The target is ferrous iron transport protein A from an unclassified member of the Cyanobacteriota.

Target sequence: MVSVALPPEQQDIDRPLSHCKPGDRVTITRLSSPYVASMATRLGLVEGCTVTCQAVVPSGPVVVRRGGMELAIGRAYAAEIMVKKTHSAMEALV

Starting nanobody, numbered sequentially like the target: QVQLQESGGGLVQAGGSLRLSCAASGSTSGIDSMGWYRQAPGKEREFVATISSGGTTVYADSVKGRFTISRDNAKNTVYLQMNSLKPEDTAVYYCAVTKRLRGLPGFGSFYWGQGTQVTVSS

Co-folded model of the target and the binder:
Amino acid sequence: MVSVALPPEQQDIDRPLSHCKPGDRVTITRLSSPYVASMATRLGLVEGCTVTCQAVVPSGPVVVRRGGMELAIGRAYAAEIMVKKTHSAMEALV
Amino acid sequence: QVQLQESGGGLVQAGGSLRLSCAASGSTSGIDSMGWYRQAPGKEREFVATISSGGTTVYADSVKGRFTISRDNAKNTVYLQMNSLKPEDTAVYYCAVTKRLRGLPGFGSFYWGQGTQVTVSS
């Protein structure tokens, strides 16, 4: 089974926002619970929204930029915000 | 809304020390964490250290044992004592604070200062 059935690249697989690295540009694909969805929606963090990961505190919050606003999101909540990487080439065509 | 003023940067030889300060002013009610980040040319801004209002500290692995963060809550001021400096520590150092958002536990607004240059020569 060596080379025939390699796993697909994980670049487009949903992952928690808490796993993002500084510089990543990601699109929210799902808000895992009604509680997190309610809190995040007040800040405009909804499905389809694109954010840039600005900073990550080890075992602590994730800092994102959306529009002109920078937000610190506690790790437990960031873990319930699912994202996928946003491809820069597609956004450059727009 | 929150204004941050860094000071204490400069040029120092490897092995030397610097102490950075950052005072927060303006709408400072609700400030929870204060901290430091740094950005070297051509790199993303990276975490250095934070300290909560209760005094809990977190450090990047690259600075543990060499850097010490502290704060004066009465003055809304955070400090970074940087010892045993290496050329790899050369960067613009940014003060940052997290301010709690009313009714949104676990979410905060985040503010950066303008930065202060630290240059460590070999």
């Amino acid at each position: 089974m060596v080379s025939v059935a390699l796993p697909p690249e994980q670049q487009d697989i949903d992952r928690p926002l808490s796993h993002c690295k500084p510089g990543d540009r990601v699109t929210i694909t799902r808000l895992s619970s009604p509680y997190v969805a309610s809190m995040a929606t007040r800040l405009g963090l909804v499905e389809g929204c694109t954010v840039t990961c600005q900073a990550v505190v080890p075992s602590g919050p994730v800092v994102v930029r959306r529009g002109g606003m920078e937000l610190a999101i506690g790790r437990a909540y960031a873990a319930e915000i699912m994202v996928k990487k946003t491809h820069s080439a597609m956004e450059a065509l727009v | 809304q929150v204004q941050l003023q860094e000071s204490g940067g400069g040029l120092v030889q490897a092995g030397g020390s610097l102490r950075l300060s950052c005072a927060a002013s303006g709408s400072t009610s609700g400030i929870d964490s204060m901290g430091w980040y740094r950005q070297a040319p051509g790199k993303e801004r990276e975490f250095v250290a934070t300290i909560s209002s209760g005094g809990t500290t977190v450090y990047a692995d690259s600075v543990k044992g060499r850097f010490t963060i502290s704060r004066d809550n009465a003055k809304n001021t955070v400090y970074l004592q940087m010892n045993s400096l290496k050329p790899e520590d050369t960067a613009v150092y940014y003060c940052a604070v997290t301010k709690r958002l009313r009714g949104l536990p676990g979410f905060g607004s985040f503010y950066w200062g303008q930065g202060t240059q630290v240059t460590v020569s070999s």

All structures and binding effects described here were computed, and none was measured.

## Variant 1: F107->Y

Introducing F107->Y into the binder's CDR3 loop was predicted to impair binding severely. F107 sat among the target's helical residues M39, A40, L43 and Y77 and its strand residue I73, and tyrosine touched the same set, so lost contacts did not explain the drop. Tyrosine differs only by a hydroxyl, which may have been costly to fit into this largely nonpolar pocket without a hydrogen-bond partner. F107 was retained.

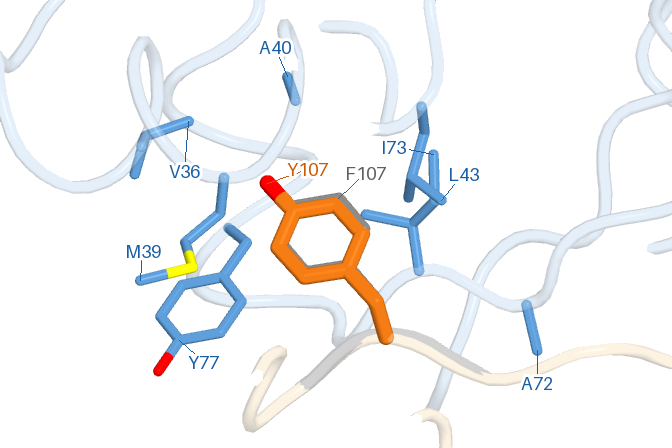
F107->Y is shown near target M39, A40, L43, I73 and Y77, with the old side chain in gray, the new one in orange and target residues in blue. Each close-up shows one of several predicted models, with close polar atoms joined by dashes; the discussion ignores those that don't recur across predictions.

## Variant 2: G103->D/G106->V/F110->K

When G103->D/G106->V/F110->K was modeled, the complex was greatly destabilized. All three CDR3 residues had made hydrogen bonds through their backbones: G103 to target R42, G106 to target G74 and F110 to target E70. The variant could not be placed reliably on the target, so its contacts were unknown. Glycine permits backbone shapes that other residues resist, and replacing two may have distorted the loop, although the lysine could also have been responsible.

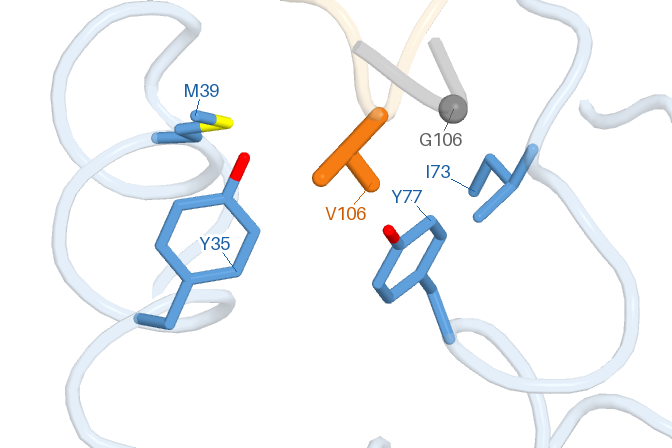
G106->V is shown with target Y35, M39, I73 and Y77.

## Variant 3: P105->L/F107->W/F110->L

Versus the starting design, still the best so far, P105->L/F107->W/F110->L was expected to bind far worse. P105 had only grazed target Y35, M39 and Y77, whereas F107 filled the pocket and F110 lay against target V63 and E70. No dependable binding position emerged. Tryptophan may have been too large for the pocket, but the simultaneous changes prevented assigning blame.

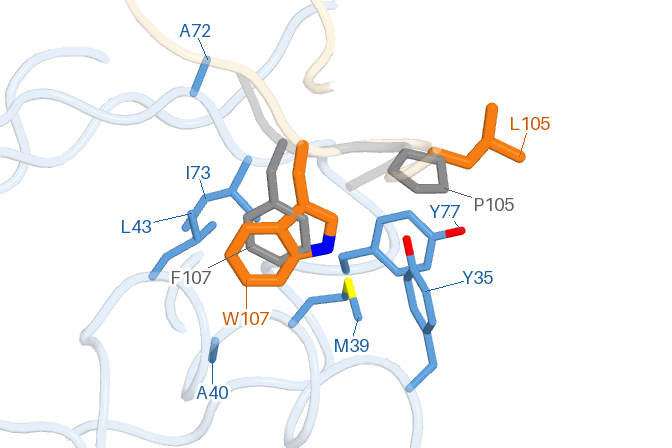
F107->W and P105->L are shown with target Y35, M39, A40, L43, I73 and Y77.

## Variant 4: S53->R/S109->A

Predicted binding strength for S53->R/S109->A was higher than for the starting design. Position 53, in CDR2, made no lasting contact with the target as either serine or arginine. In CDR3, S109 had brushed target E70, and alanine brushed both E70 and L71. Alanine may have suited this stretch beside a target strand, but such faint contacts explained little, and neither mutation was tested alone. Both were carried forward.

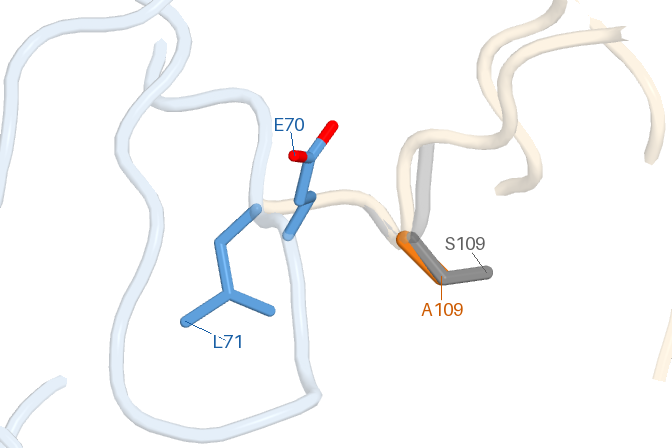
S109->A is shown beside target E70 and L71.

## Variant 5: L104->R/F110->I

With L104->R/F110->I, the computed verdict was a large impairment relative to variant 4. L104 had rested against M39, R42 and L43 on a target helix. Arginine kept M39 and L43 but lost R42, as might be expected if the two positive charges repelled each other. Isoleucine at 110 still met target V63 and E70, but lost both the contact with L71 and the backbone hydrogen bond to E70. The binder's framework residue W112 also lost touch with target A55. Either mutation could have driven the decline.

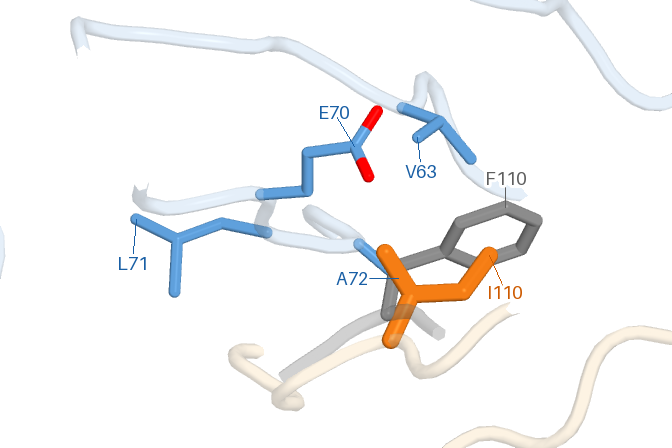
F110->I is shown with target V63, E70, L71 and A72.

## Variant 6: P105->W/G108->V/F110->T

Modeling P105->W/G108->V/F110->T gave a much less stable complex than the best design so far. G108 and F110 had bonded backbone to backbone with target A72 and E70, much as neighboring strands do in a sheet, while P105 lightly touched target Y35 and Y77. The variant's placement was too uncertain to reveal new contacts. The bulky tryptophan, or the branching of valine and threonine close to the backbone, may have disturbed the loop's fit.

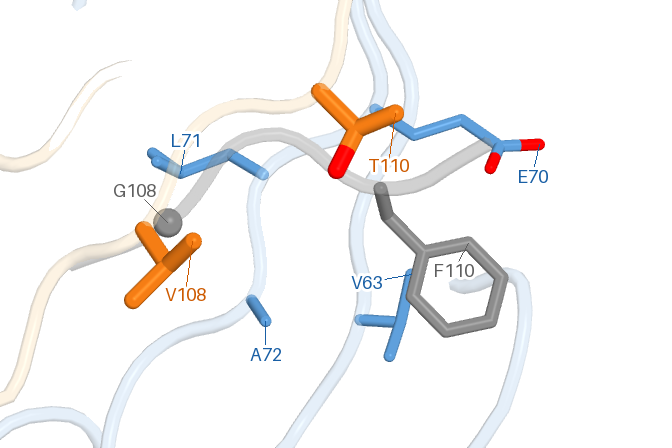
F110->T and G108->V are shown with target V63, E70, L71 and A72.

## Variant 7: L104->F

Compared with the best design so far, L104->F was predicted to bind better. Phenylalanine touched the same target residues as leucine, M39, R42 and L43, although the binder's L101 drew back from L43. The broader ring probably covered this helix surface more fully, and an aromatic face can lie favorably against methionine and arginine. That reading also fitted the loss of the R42 contact when position 104 was arginine. F104 was carried forward.

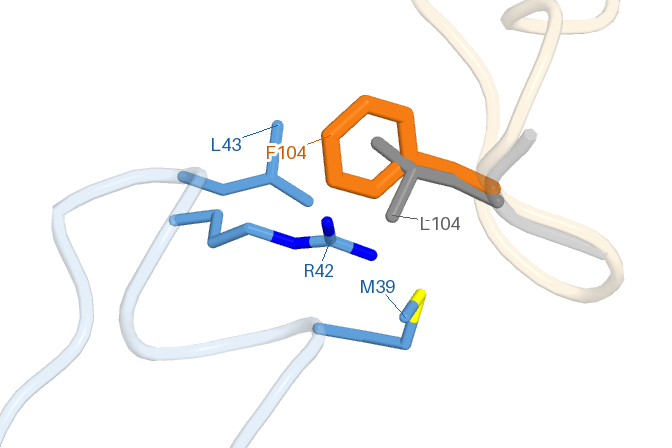
L104->F is shown against target M39, R42 and L43.

## Variant 8: G106->D/F107->L/F110->S

Binding for G106->D/F107->L/F110->S seemed far weaker in the model than for variant 7, and no trustworthy arrangement of the complex was found. The mutations replaced the glycine bonded to target G74, the ring in the pocket around target M39, L43, I73 and Y77, and the ring beside target V63. Leucine may have underfilled the pocket, and aspartate placed a charge next to it, but their effects could not be separated from each other or from the serine's.

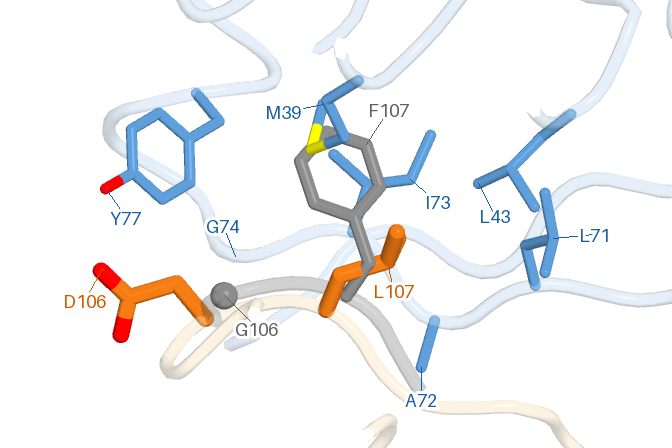
F107->L and G106->D are shown with target M39, L43, I73, G74 and Y77.

## Variant 9: F110->Y

The prediction for F110->Y alone was a large impairment against the best design so far. Tyrosine preserved the contacts with target V63 and E70, including the backbone hydrogen bond. The visible loss lay elsewhere, as the binder's framework residue F47 no longer met target V57. The added hydroxyl may have nudged the framework away from the target's strands, though this small change in contacts did not fully account for so large an effect.

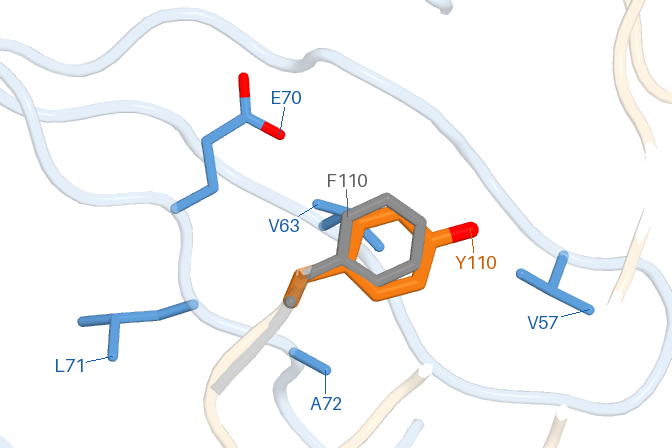
F110->Y is shown with target V57, V63, E70, L71 and A72.

## Variant 10: L101->I/A109->D/F110->Y

When L101->I/A109->D/F110->Y was modeled, the complex was destabilized relative to the best design so far. In CDR3, L101 had only skimmed target L43 and L71, whereas isoleucine settled against L43. Aspartate at 109 lightly touched target E70, a like charge, and L71. Y110 again kept the contacts of phenylalanine. The decline was milder than with F110->Y alone, suggesting that the other two mutations together offset part of its cost.

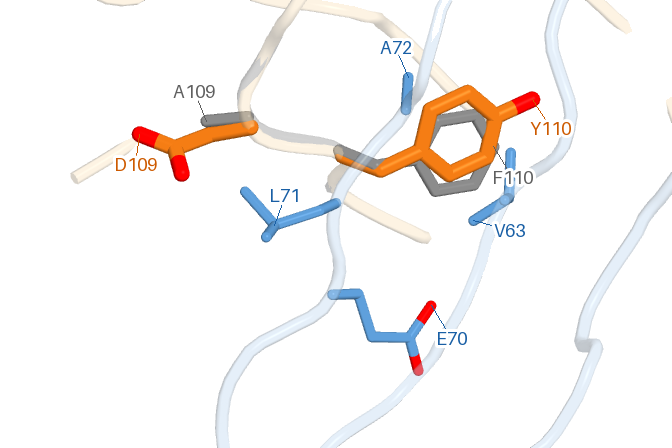
F110->Y and A109->D are shown with target V63, E70, L71 and A72.

## Variant 11: P105->V/G108->L/F110->N

Versus the best design so far, P105->V/G108->L/F110->N was expected to bind better. Valine gave up the backbone hydrogen bond that P105 had made to target Y35 in that design, and only grazed Y35 and Y77. L108 kept the backbone bond to target A72. N110 kept the backbone bond to target E70 and the contacts with V63 and E70, and added L71. The binder's F107 also reached target I81.

The loop may thus have seated more snugly, though no single mutation could be credited. Evidently the strand pairing required neither glycine at 108 nor a ring at 110. All three mutations were carried forward.

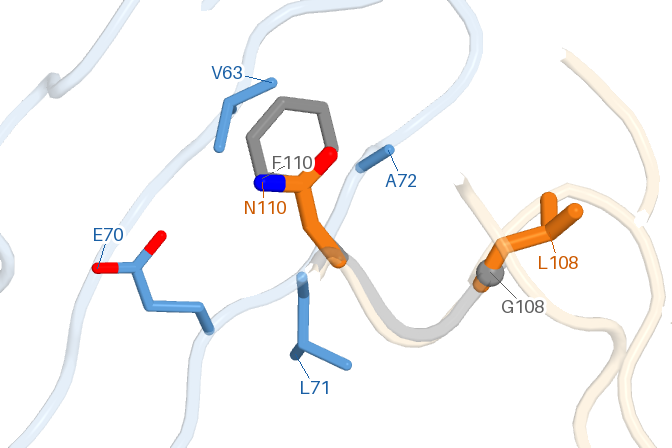
F110->N and G108->L are shown with target V63, E70, L71 and A72.

## Variant 12: G106->V/F107->L/L108->V

Computed binding strength for G106->V/F107->L/L108->V was far lower than for variant 11. These residues had joined the backbone bonds to target G74 and A72 with the pocket contacts between them, and the variant had no well-defined position on the target. Each substitution had already appeared in a combination that fared similarly. Losing glycine's flexibility, shrinking the pocket residue and branching at 108 therefore all remained plausible causes.

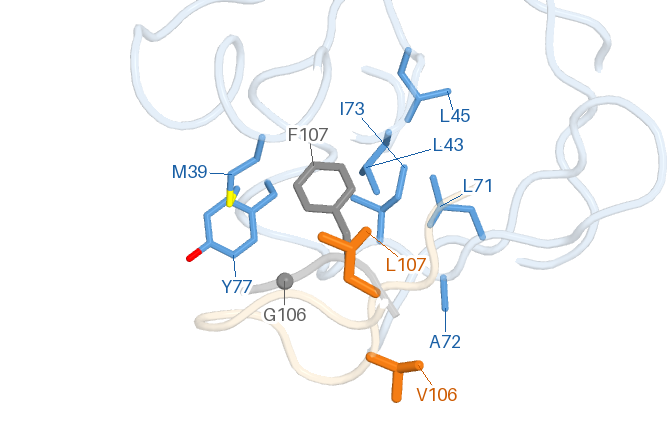
F107->L and G106->V are shown with target M39, L43, A72, I73 and Y77.

## Variant 13: L108->Y/A109->K

Introducing L108->Y/A109->K was predicted to leave binding about level with the best design so far. Tyrosine kept the backbone bond to target A72 and also leaned against that residue. Lysine, like alanine, made only glancing contact with target E70 and L71, with no evident salt bridge. Meanwhile, the binder's G103 lost its hydrogen bond to target R42, and F107 lost contact with target I81. Gains and losses may have canceled, and the pair was not kept.

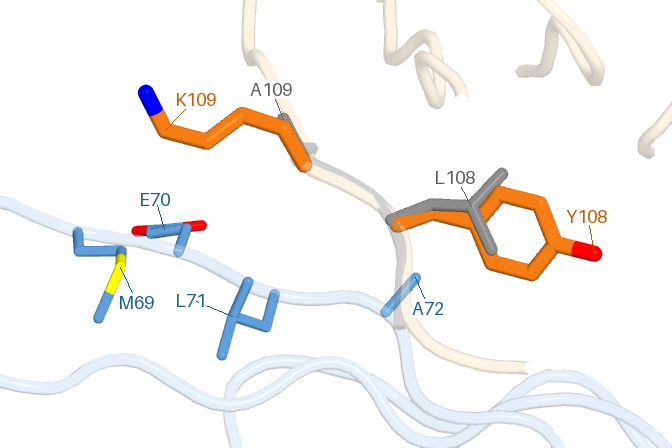
L108->Y and A109->K are shown with target M69, E70, L71 and A72.

## Variant 14: L108->Y

When L108->Y was modeled alone, the stability of the complex was essentially unaffected. The backbone bond and the added contact with target A72 recurred, this time without the losses elsewhere. Position 108 therefore seemed to act mainly through its backbone, with room for a large side chain, and the lysine in the previous variant seemed to have had little net effect. L108 stayed.

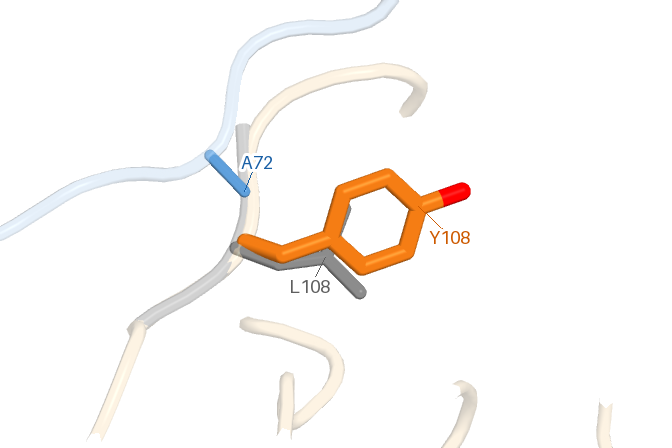
L108->Y is shown beside target A72.

## Variant 15: V105->F/G106->M/N110->R

Against the best design so far, V105->F/G106->M/N110->R was expected to bind far worse. V105 had been at the fringe near target Y35 and Y77, G106 had bonded to target G74, and N110 had fitted against target V63, E70 and L71. All three replacements were larger, and the model could not settle on a binding position. Crowding was one possible cause, and any attraction between arginine and target E70 was apparently not enough to compensate.

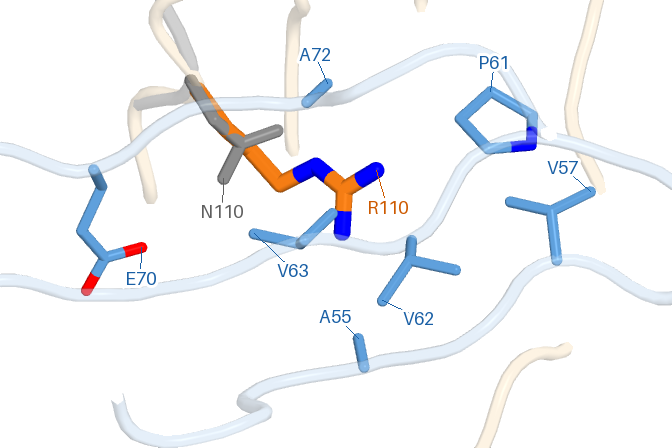
N110->R is shown overlaid on the earlier design's pose, with target A55, V57, V63, E70 and A72.

## Variant 16: G103->L/V105->P

Predicted binding for G103->L/V105->P was much weaker than for the best design so far. Proline restored the backbone hydrogen bond to target Y35, but leucine at 103 lost the one to target R42 and only brushed M39 and R42. Since earlier best designs had accommodated P105, suspicion fell mainly on the loss of G103, whose flexibility may have let the backbone turn toward R42. Neither change was tested alone.

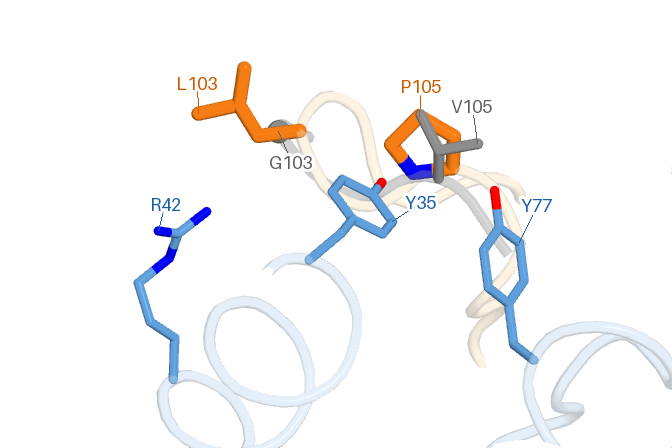
V105->P and G103->L are shown with target Y35, R42 and Y77.

## The resulting design

The best design overall was variant 11, which carried S53->R/L104->F/P105->V/G108->L/S109->A/F110->N. It was predicted to bind far better than the starting nanobody, and its interface was modeled with confidence.

Final sequence: QVQLQESGGGLVQAGGSLRLSCAASGSTSGIDSMGWYRQAPGKEREFVATISRGGTTVYADSVKGRFTISRDNAKNTVYLQMNSLKPEDTAVYYCAVTKRLRGFVGFLANYWGQGTQVTVSS

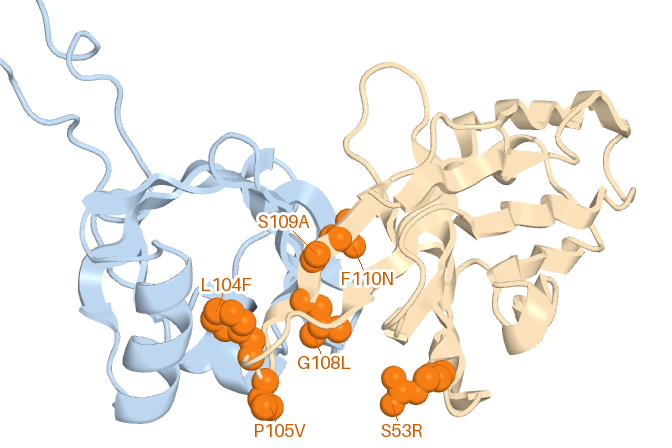
The whole final complex is shown with the target in pale blue, the binder in pale orange and the side chains that differ from the start as orange spheres.

The predictions favored a CDR3 that laid aromatic rings against the target's helices and paired its backbone with a target strand. Phenylalanine was preferred at 107, in the pocket formed by target M39, A40, L43, I73, Y77 and I81, and at 104, against target M39, R42 and L43. Backbone hydrogen bonds ran from binder positions 103, 106, 108 and 110 to target R42, G74, A72 and E70, respectively. The unmutated framework completed the interface, with Y37 on target A55, E44 on P22 and G23, F47 on V57 and P58, and W112 on A55 and E70.

The models also favored keeping glycine at 103 and 106, although these were only ever replaced in combinations. Position 108 accepted leucine or tyrosine, 109 accepted alanine or lysine, and 105 accepted proline or valine. Position 110 was selective: phenylalanine and asparagine served, while every variant with another residue there fared worse. The clearest changes to avoid were tyrosine at 107 or 110, each sharply unfavorable on its own. Arginine at 104, larger residues at 105 and valine at 108 were also suspect, though only from their appearance alongside other mutations.